A phenylalanine in a surface loop marks this site on the eukaryotic small ribosomal subunit protein uS8c. Beside it lie a proline and a helix carrying a tryptophan and an arginine.

The target sequence is: MVVAFRNMRVEDSTKMVRVSVLNDALKSMYNAEKRGKRQVKIRPSSKVIIKFLLVMQKHGYIGEFEYVDDHRAGKIVVELNGRLNKCGVISPRFDVGVKDIEPWTARLLPSRQFGYIVLTTSAGIMDHEEARRKNVGGKVLGFFY

The starting design, an 88-residue minibinder, is: DPEEEYSKALGILIRLILERQEEFEDGGEIDEELERKLQELFEKYQRKLRELRNSGDYKEYMRAFKEYVEEFKEIMEKFREKKKKKKQ

The two are predicted to dock like this:
Amino acid sequence: MVVAFRNMRVEDSTKMVRVSVLNDALKSMYNAEKRGKRQVKIRPSSKVIIKFLLVMQKHGYIGEFEYVDDHRAGKIVVELNGRLNKCGVISPRFDVGVKDIEPWTARLLPSRQFGYIVLTTSAGIMDHEEARRKNVGGKVLGFFY
Amino acid sequence: DPEEEYSKALGILIRLILERQEEFEDGGEIDEELERKLQELFEKYQRKLRELRNSGDYKEYMRAFKEYVEEFKEIMEKFREKKKKKKQ
């Protein structure tokens, strides 16, 4: 049991670092959108950030974005289109089952018609509507509207 | 009513999470000690809540969830007291 306890603590530290990186990225996007900027640079890049951006782009909240290999951790240049009102990370990543999605949307989003919760699930990172369609639960990652 | 109490606790939790996020967005710095304490609390309860959900022990799940929210609230209150002293 001692070995399992040690491994669990290492994983916890890694999860905190990932949340901080995504947090910084979404803060930069929100601030740039508030200031009326037409684009924002996100640094460093990560798979989680790219997948979050894909969900936002799918629903038209951002424009095109491009990954740029700078021979380090990479960067992403995101085009902003003025449609993003707010985005943010939810920490810690609390487990949300399919039946729990509605209470979370009711409290996180401005209305039932606007905005999305982004979940990390066994089937990937997706919005809450896709999670409901696939009948999968997951951990709350963040939101945008 | 246990379901009503669960709903209230969830609302309190989400409000606390969003307040912390707003403070970060308003130019606040990530307090590593706060994040560590909140993560430790989460890990303390995550296994218990998952087990209770899977076993169908609805009343005990609600009670444990409420306990988690109370401790989360206490950690946030202590952090905010420190922040006020630092500003002074």

Nothing here has been measured: structures and binding outcomes alike are computed predictions.

The binder has three helices. The first runs past target P103, W104, R107, L108 and I90 toward K27, Y30 and K86, while the second and third surround the loop phenylalanine, F94. Every mutation is in the binder, and each trial is compared with the template, the best design up to that point.

Trial 1 is E25->L, at the end of helix 1. The predicted affinity about equals that of the template, which stays. The glutamate lies against target Y30 and forms a salt bridge with K86; leucine gives up the charge pair but touches target K27, Y30 and K86. Nonpolar contact with these long side chains may make up for the lost bridge.

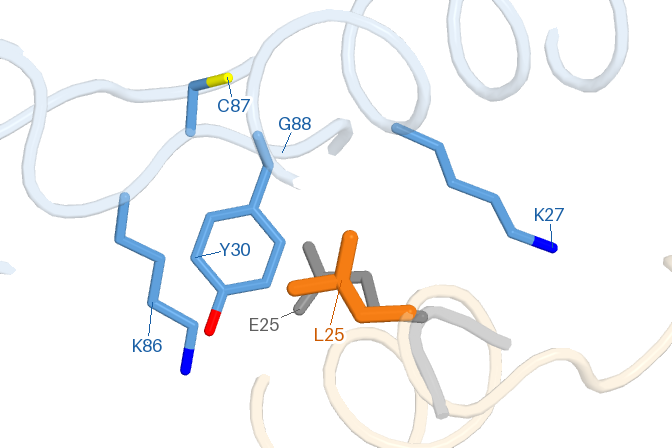
E25->L near target K27, Y30 and K86, with the old side chain gray, the new one orange and target residues blue. Here and below, any dashes link polar atoms that lie close in one sampled model; the discussion ignores those that don't recur across predictions.

Trial 2 is Y68->F, in helix 3. In simulations, the variant is predicted to bind about as favorably as the template and is not kept. Either ring rests against target F94, so the tyrosine hydroxyl appears to add little.

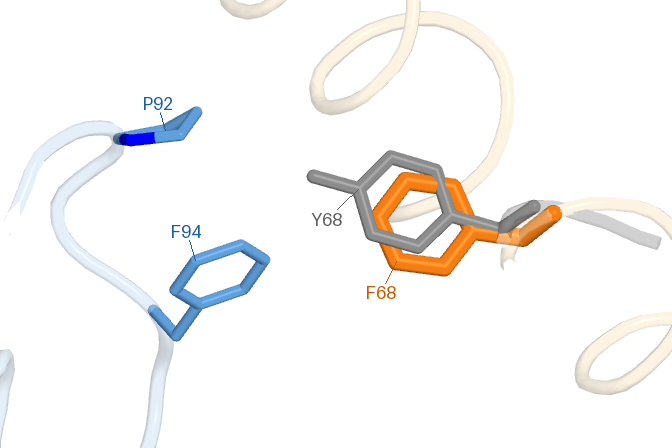
Y68->F beside target P92 and F94.

Trial 3 combines I17->S and R20->Y in helix 1 with Q46->G and R47->I in helix 2. The variant is predicted to be a far weaker binder and is dropped. In the template, I17 covers target I90 and R20 hydrogen-bonds to the backbone of target S91, while binder Q46 and R47 contribute little contact. The variant cannot be placed reliably on the target, so there are no new contacts to read and no single mutation to blame.

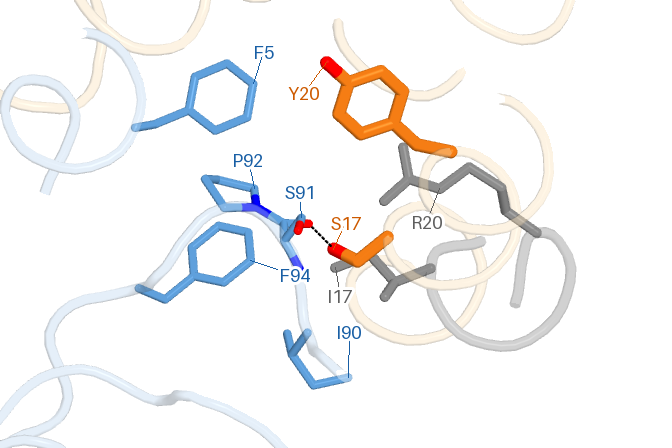
I17->S and R20->Y near target I90, S91 and P92.

Trial 4 makes G11->N and E25->I in helix 1 and Q39->E in helix 2. The model says the interface is about as strong as before, so the template stays. N11 gains a hydrogen bond to target R107, which glycine only grazes. However, I25 loses the contacts with target Y30 and K86, and E39 loses the one with target M16. Gains and losses may cancel.

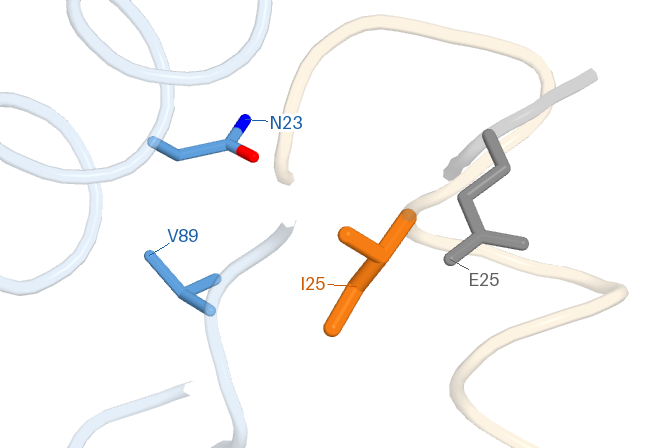
E25->I near target N23 and V89, with the old binder laid onto the new pose.

Trial 5 is L13->F, in helix 1. The predicted affinity exceeds that of the template, and this variant takes its place. Leucine has no lasting contact with the target, whereas phenylalanine reaches both F94 and W104. The larger ring probably fills space between these target aromatics, linking the loop and helix sides of the site. Since the mutation comes alone, the credit belongs to it.

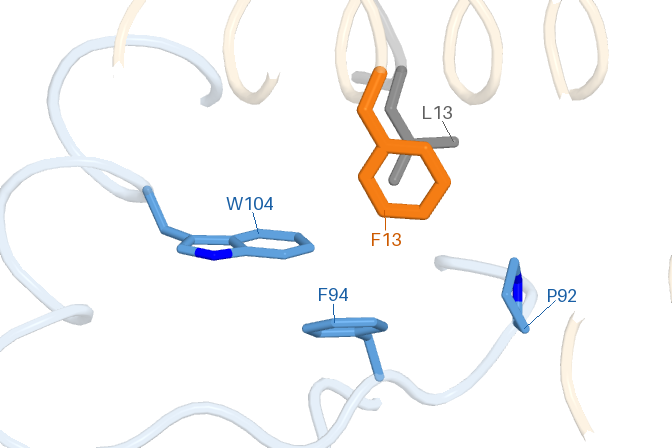
L13->F with target P92, F94 and W104.

Trial 6 joins E22->P in helix 1 to E35->I and L38->N in helix 2. In simulations, the variant is predicted to bind less favorably and is set aside. I35 makes a new contact with target V19, and position 38 stays clear of the target. P22 loses a faint contact with target K86, and nearby binder L18 and F24 lose their holds on target F143 and K27. Proline lacks the amide hydrogen needed within a helix, making it a plausible but unproven cause.

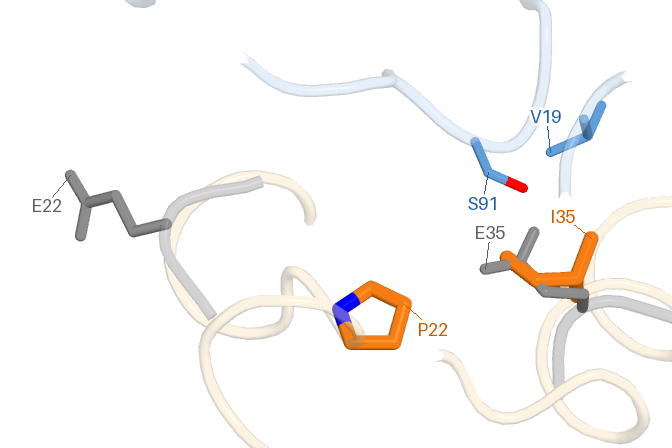
E35->I and E22->P with target V19 and S91, the old binder laid onto the new pose.

Trial 7 reworks helix 2 with L38->N, Q39->E, F42->S and E43->D. The variant is predicted to be a stronger binder and becomes the template. Positions 38 and 39, out of contact in the previous template, now both meet target P92, and E39 hydrogen-bonds to the backbone of target R93. Serine gives up the contacts of F42 with target P92 and F94, while position 43 remains unengaged. Binder F72 also reaches target P92, and binder E35 bonds to target S91. Removing a bulky ring may let the loop settle closer, but the gain belongs to the group.

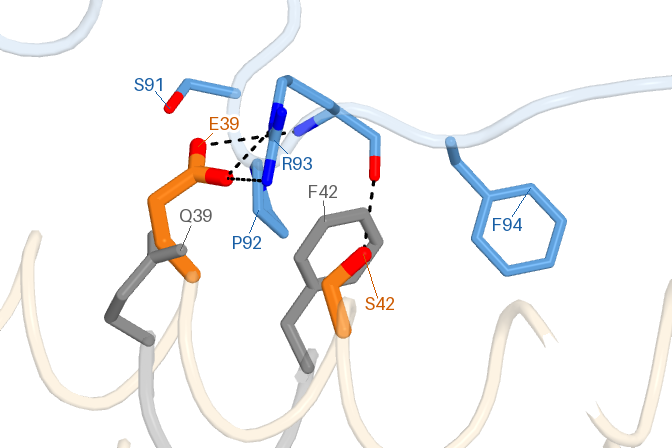
F42->S and Q39->E along target S91, P92, R93 and F94.

Trial 8 makes R53->K in helix 2 and Y58->V and F72->G in helix 3. The model says they greatly weaken the interface, and none is kept. R53 pairs with target D95 and touches G97; lysine pairs with target D100 instead. V58 loses a marginal contact with target K99, and G72 leaves target P92. Glycine may also destabilize its helix, and the disturbance seems to spread, since binder S7 loses its hydrogen bonds to target R107.

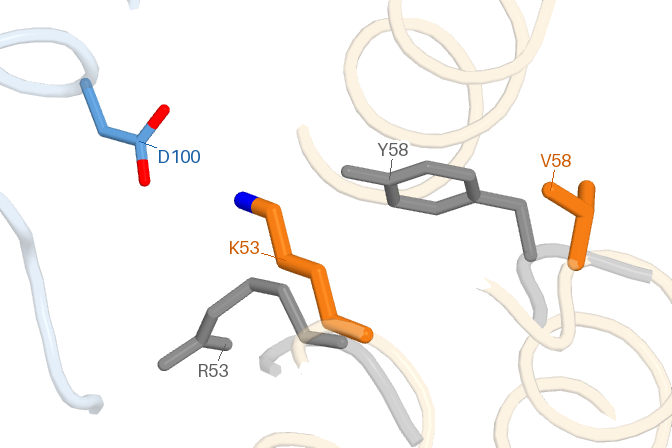
R53->K and Y58->V with target D100, the old binder laid onto the new pose.

Trial 9 is I17->N. The computed affinity trails that of the template, which stays. Isoleucine touches target I90 and P92. Asparagine keeps I90 and adds a hydrogen bond to the target S91 backbone, but loses P92. A polar group must shed water to enter this nonpolar patch, and the new bond apparently fails to repay that cost and the lost packing.

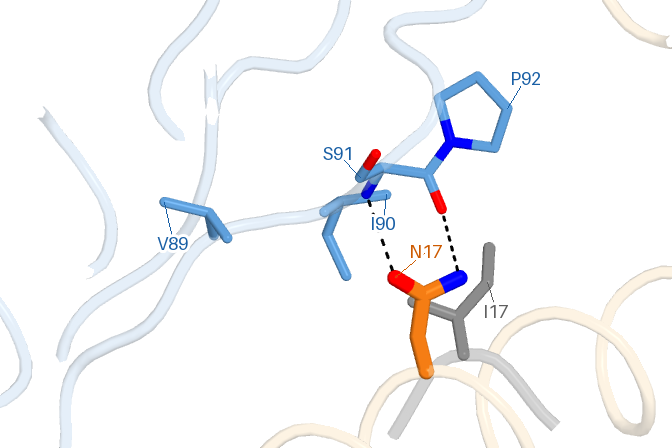
I17->N beside target I90, S91 and P92.

Trial 10 is Q46->N. In simulations, the variant is expected to bind about as favorably as the template and is not adopted. Glutamine only brushes target D95, while asparagine touches target F94 and D95 and bonds to the D95 backbone. The contacts do not explain why this brings no gain.

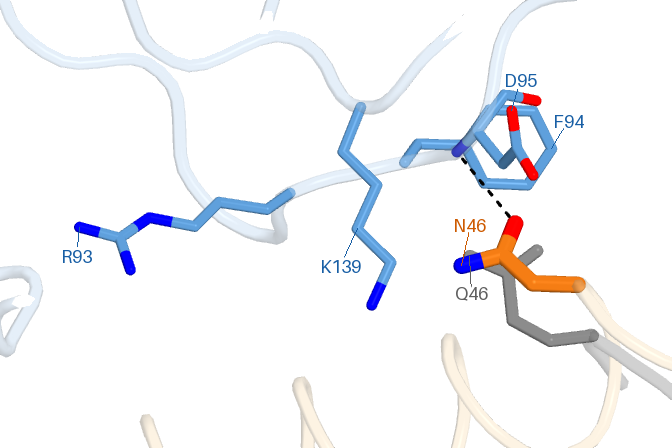
Q46->N near target R93, F94, D95 and K139.

Trial 11 is Y68->R. The variant is predicted to be a far weaker binder and is discarded. Tyrosine sits against target F94, which arginine hardly reaches. Since phenylalanine is tolerated here, the position probably needs a nonpolar ring, and a flexible, charged side chain substitutes poorly.

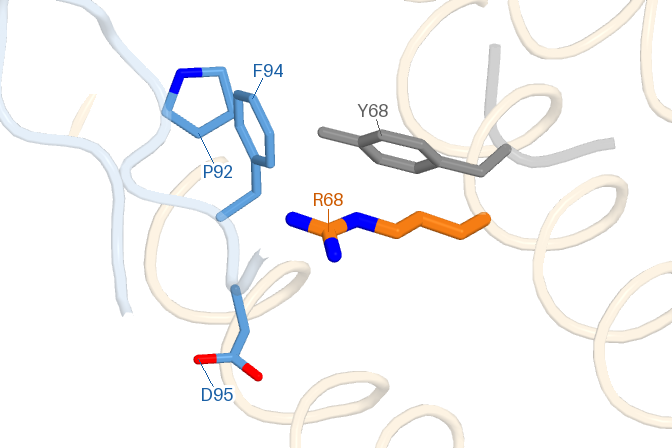
Y68->R near target P92, F94 and D95.

Trial 12 makes S7->G, F13->M and F24->L along helix 1. The model says they weaken the interface, so the template stays. G7 keeps the backbone hydrogen bond to target R107 but loses the side-chain one. M13 still meets target F94 and W104, though perhaps less snugly than a ring. L24 keeps a backbone bond to target K27 but gives up packing against target N23, D24 and K27. These losses cannot be separated in this trial.

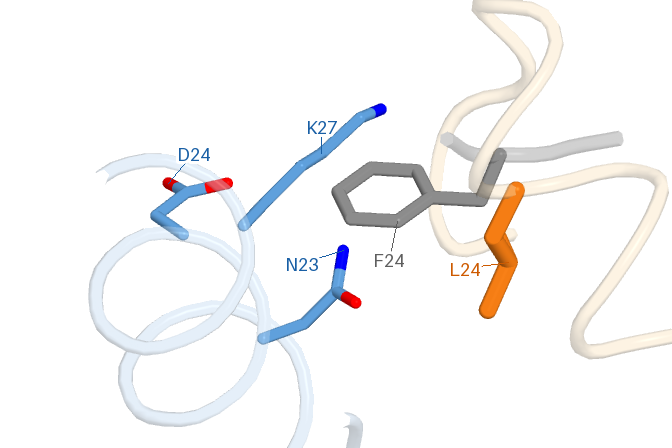
F24->L beside target N23, D24 and K27.

Trial 13 combines K8->R and E25->P in helix 1 with S42->D in helix 2. The predicted affinity falls far below that of the template, and the variant is dropped. R8 comes just within reach of target R107, a like charge, and D42 moves from the fringe of target R93 onto P92. P25 loses target Y30 and K86, and the whole binder shifts. Other variants lose this salt bridge with no net penalty, so distortion by proline or the added charges are likelier explanations.

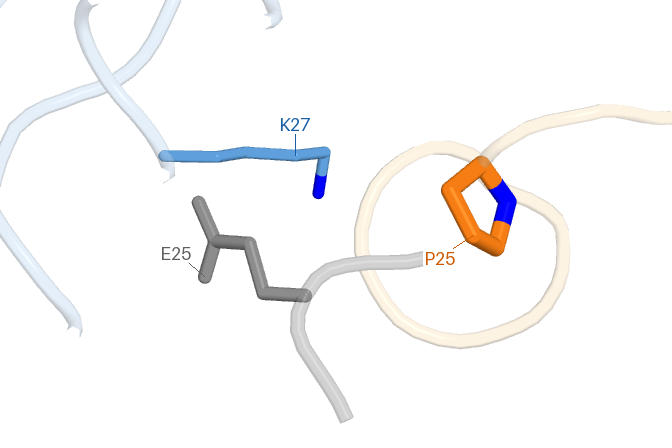
E25->P near target K27, with the old binder laid onto the new pose.

Trial 14 makes E35->D, L49->Q and R53->V in helix 2. In simulations, the variant is predicted to bind far less favorably and is not kept. D35 preserves the hydrogen bond to target S91. Q49, however, leaves target F94, V53 leaves target D95 and G97, and binder R50 also loses its salt bridge to D95. Stripping both nonpolar cover and charge pairing from this loop probably accounts for the drop.

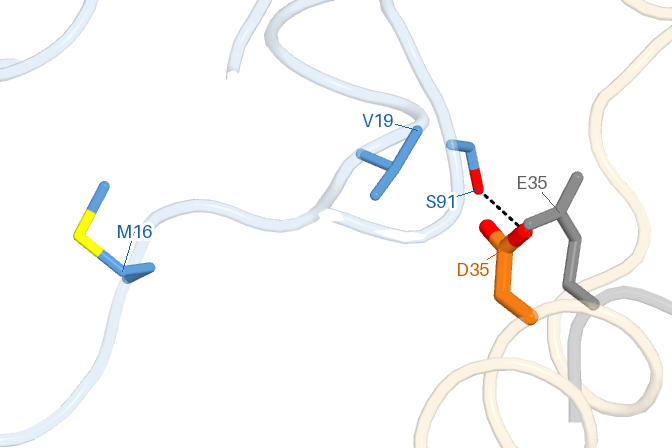
E35->D near target M16, V19 and S91.

Trial 15 brings I17->V and Q21->M in helix 1 together with Y58->W and Y61->W in helix 3. The variant is predicted to be a far weaker binder, and the template stays. The shorter V17 holds target I90 but not P92, and M21 trades a hydrogen bond with target N23 for contact with I90. Neither tryptophan engages the target, where the tyrosines skim K99 and D100. Binder S7 also lets go of target R107, so the cause may be spread across the interface.

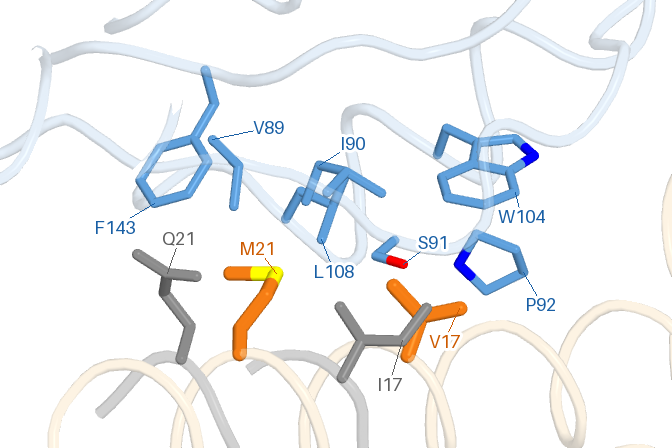
Q21->M and I17->V with target I90, P92, W104 and F143.

Trial 16 is I14->M, Q21->N and E39->D. The model says these weaken the interface, and they are left behind. M14 keeps the contacts of isoleucine with target W104, R107 and L108. N21 exchanges target N23 for the V89 backbone and F143. D39 loses both target P92 and the R93 backbone, which suggests that aspartate is too short, although its effect is not isolated.

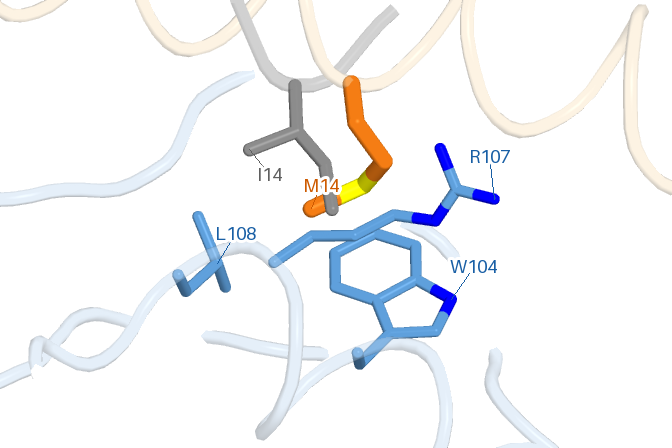
I14->M against target W104, R107 and L108.

Trial 17 is L18->F, Q21->N and F72->L. The computed affinity trails that of the template by a wide margin, so none is retained. F18 meets target L108 and F143 just as leucine does, N21 again moves from target N23 to the V89 backbone, and L72 loses target P92. Binder F13 and I14 also separate from target F94 and W104, respectively. The added bulk at position 18 may pry helix 1 away, while the smaller residue at 72 leaves a gap.

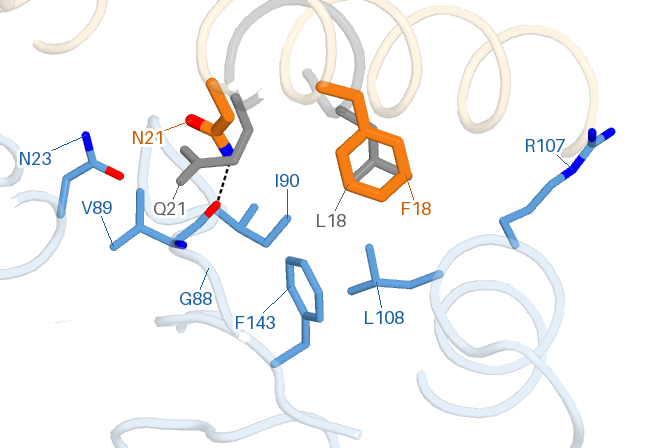
L18->F and Q21->N near target N23, V89, L108 and F143.

Trial 18 combines L10->M, F24->L and E35->I. In simulations, the variant is predicted to bind more favorably, and it becomes the template. M10 keeps the contacts with target P103, W104 and R107, and L24 again retains only the backbone bond to target K27. I35 swaps a hydrogen bond with target S91 for nonpolar contact with V19, and binder F13 now reaches target P92. Closer nonpolar packing may explain the gain. F24->L and E35->I each appeared in a losing combination earlier, a reminder that a group's result says little about any one member.

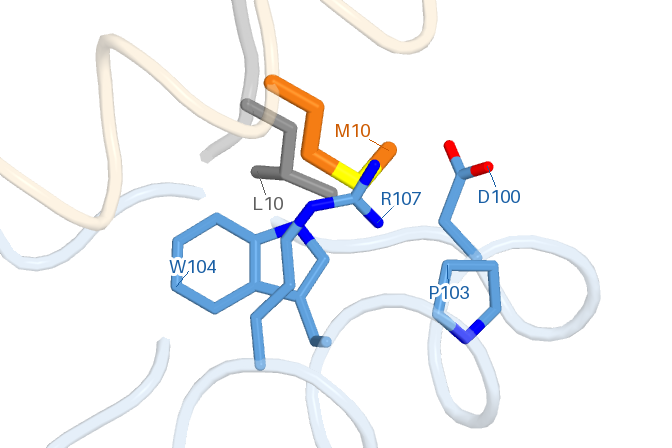
L10->M with target D100, P103, W104 and R107.

Trial 19 makes G11->F and E22->S in helix 1 and F65->L in helix 3. The variant is predicted to be a far weaker binder and is discarded. F11 presses against target R107, which glycine only grazes, while binder S7 loses its bonds to R107 and binder M10 leaves target P103. S22 loses the salt bridge to target K86, and L65 no longer reaches target F94. Crowding near R107 and thinner cover over F94 may both contribute.

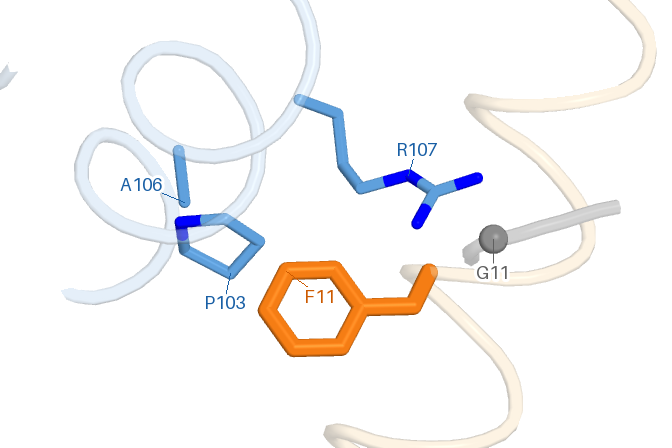
G11->F near target P103, A106 and R107.

The best design is the template from trial 18, carrying L13->F, L38->N, Q39->E, F42->S, E43->D, L10->M, F24->L and E35->I. It is predicted to bind far better than the starting design, with a confidently modelled interface.

Its sequence is: DPEEEYSKAMGIFIRLILERQEELEDGGEIDEELIRKNEELSDKYQRKLRELRNSGDYKEYMRAFKEYVEEFKEIMEKFREKKKKKKQ

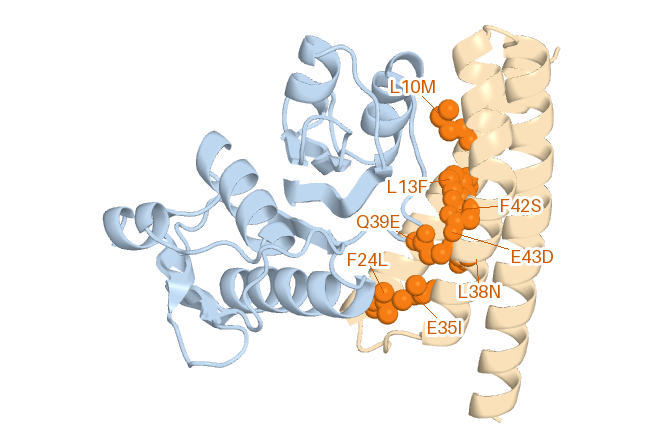
The final complex, with the target pale blue, the binder pale orange and side chains that differ from the start as orange spheres.

The predictions favor a continuous nonpolar surface over target I90, P92, F94 and W104. The clearest evidence supports phenylalanine at binder position 13, isoleucine at 17 and an aromatic ring at 68. Combined trials also point to keeping binder L49, F65 and F72 around the target loop, with aliphatic side chains at 10, 14 and 18 along the target helix.

Around this center, the favored design has polar partners: binder S7 for target R107, E39 for the target R93 backbone, and R50 and R53 for target D95. Binder position 25 is more forgiving, accepting glutamate or leucine. The predictions argue against a polar residue at 17 or arginine at 68 and, less directly, against proline at 22 or 25, bulky rings at 11 or 18, and smaller replacements for the rings at 65 and 72.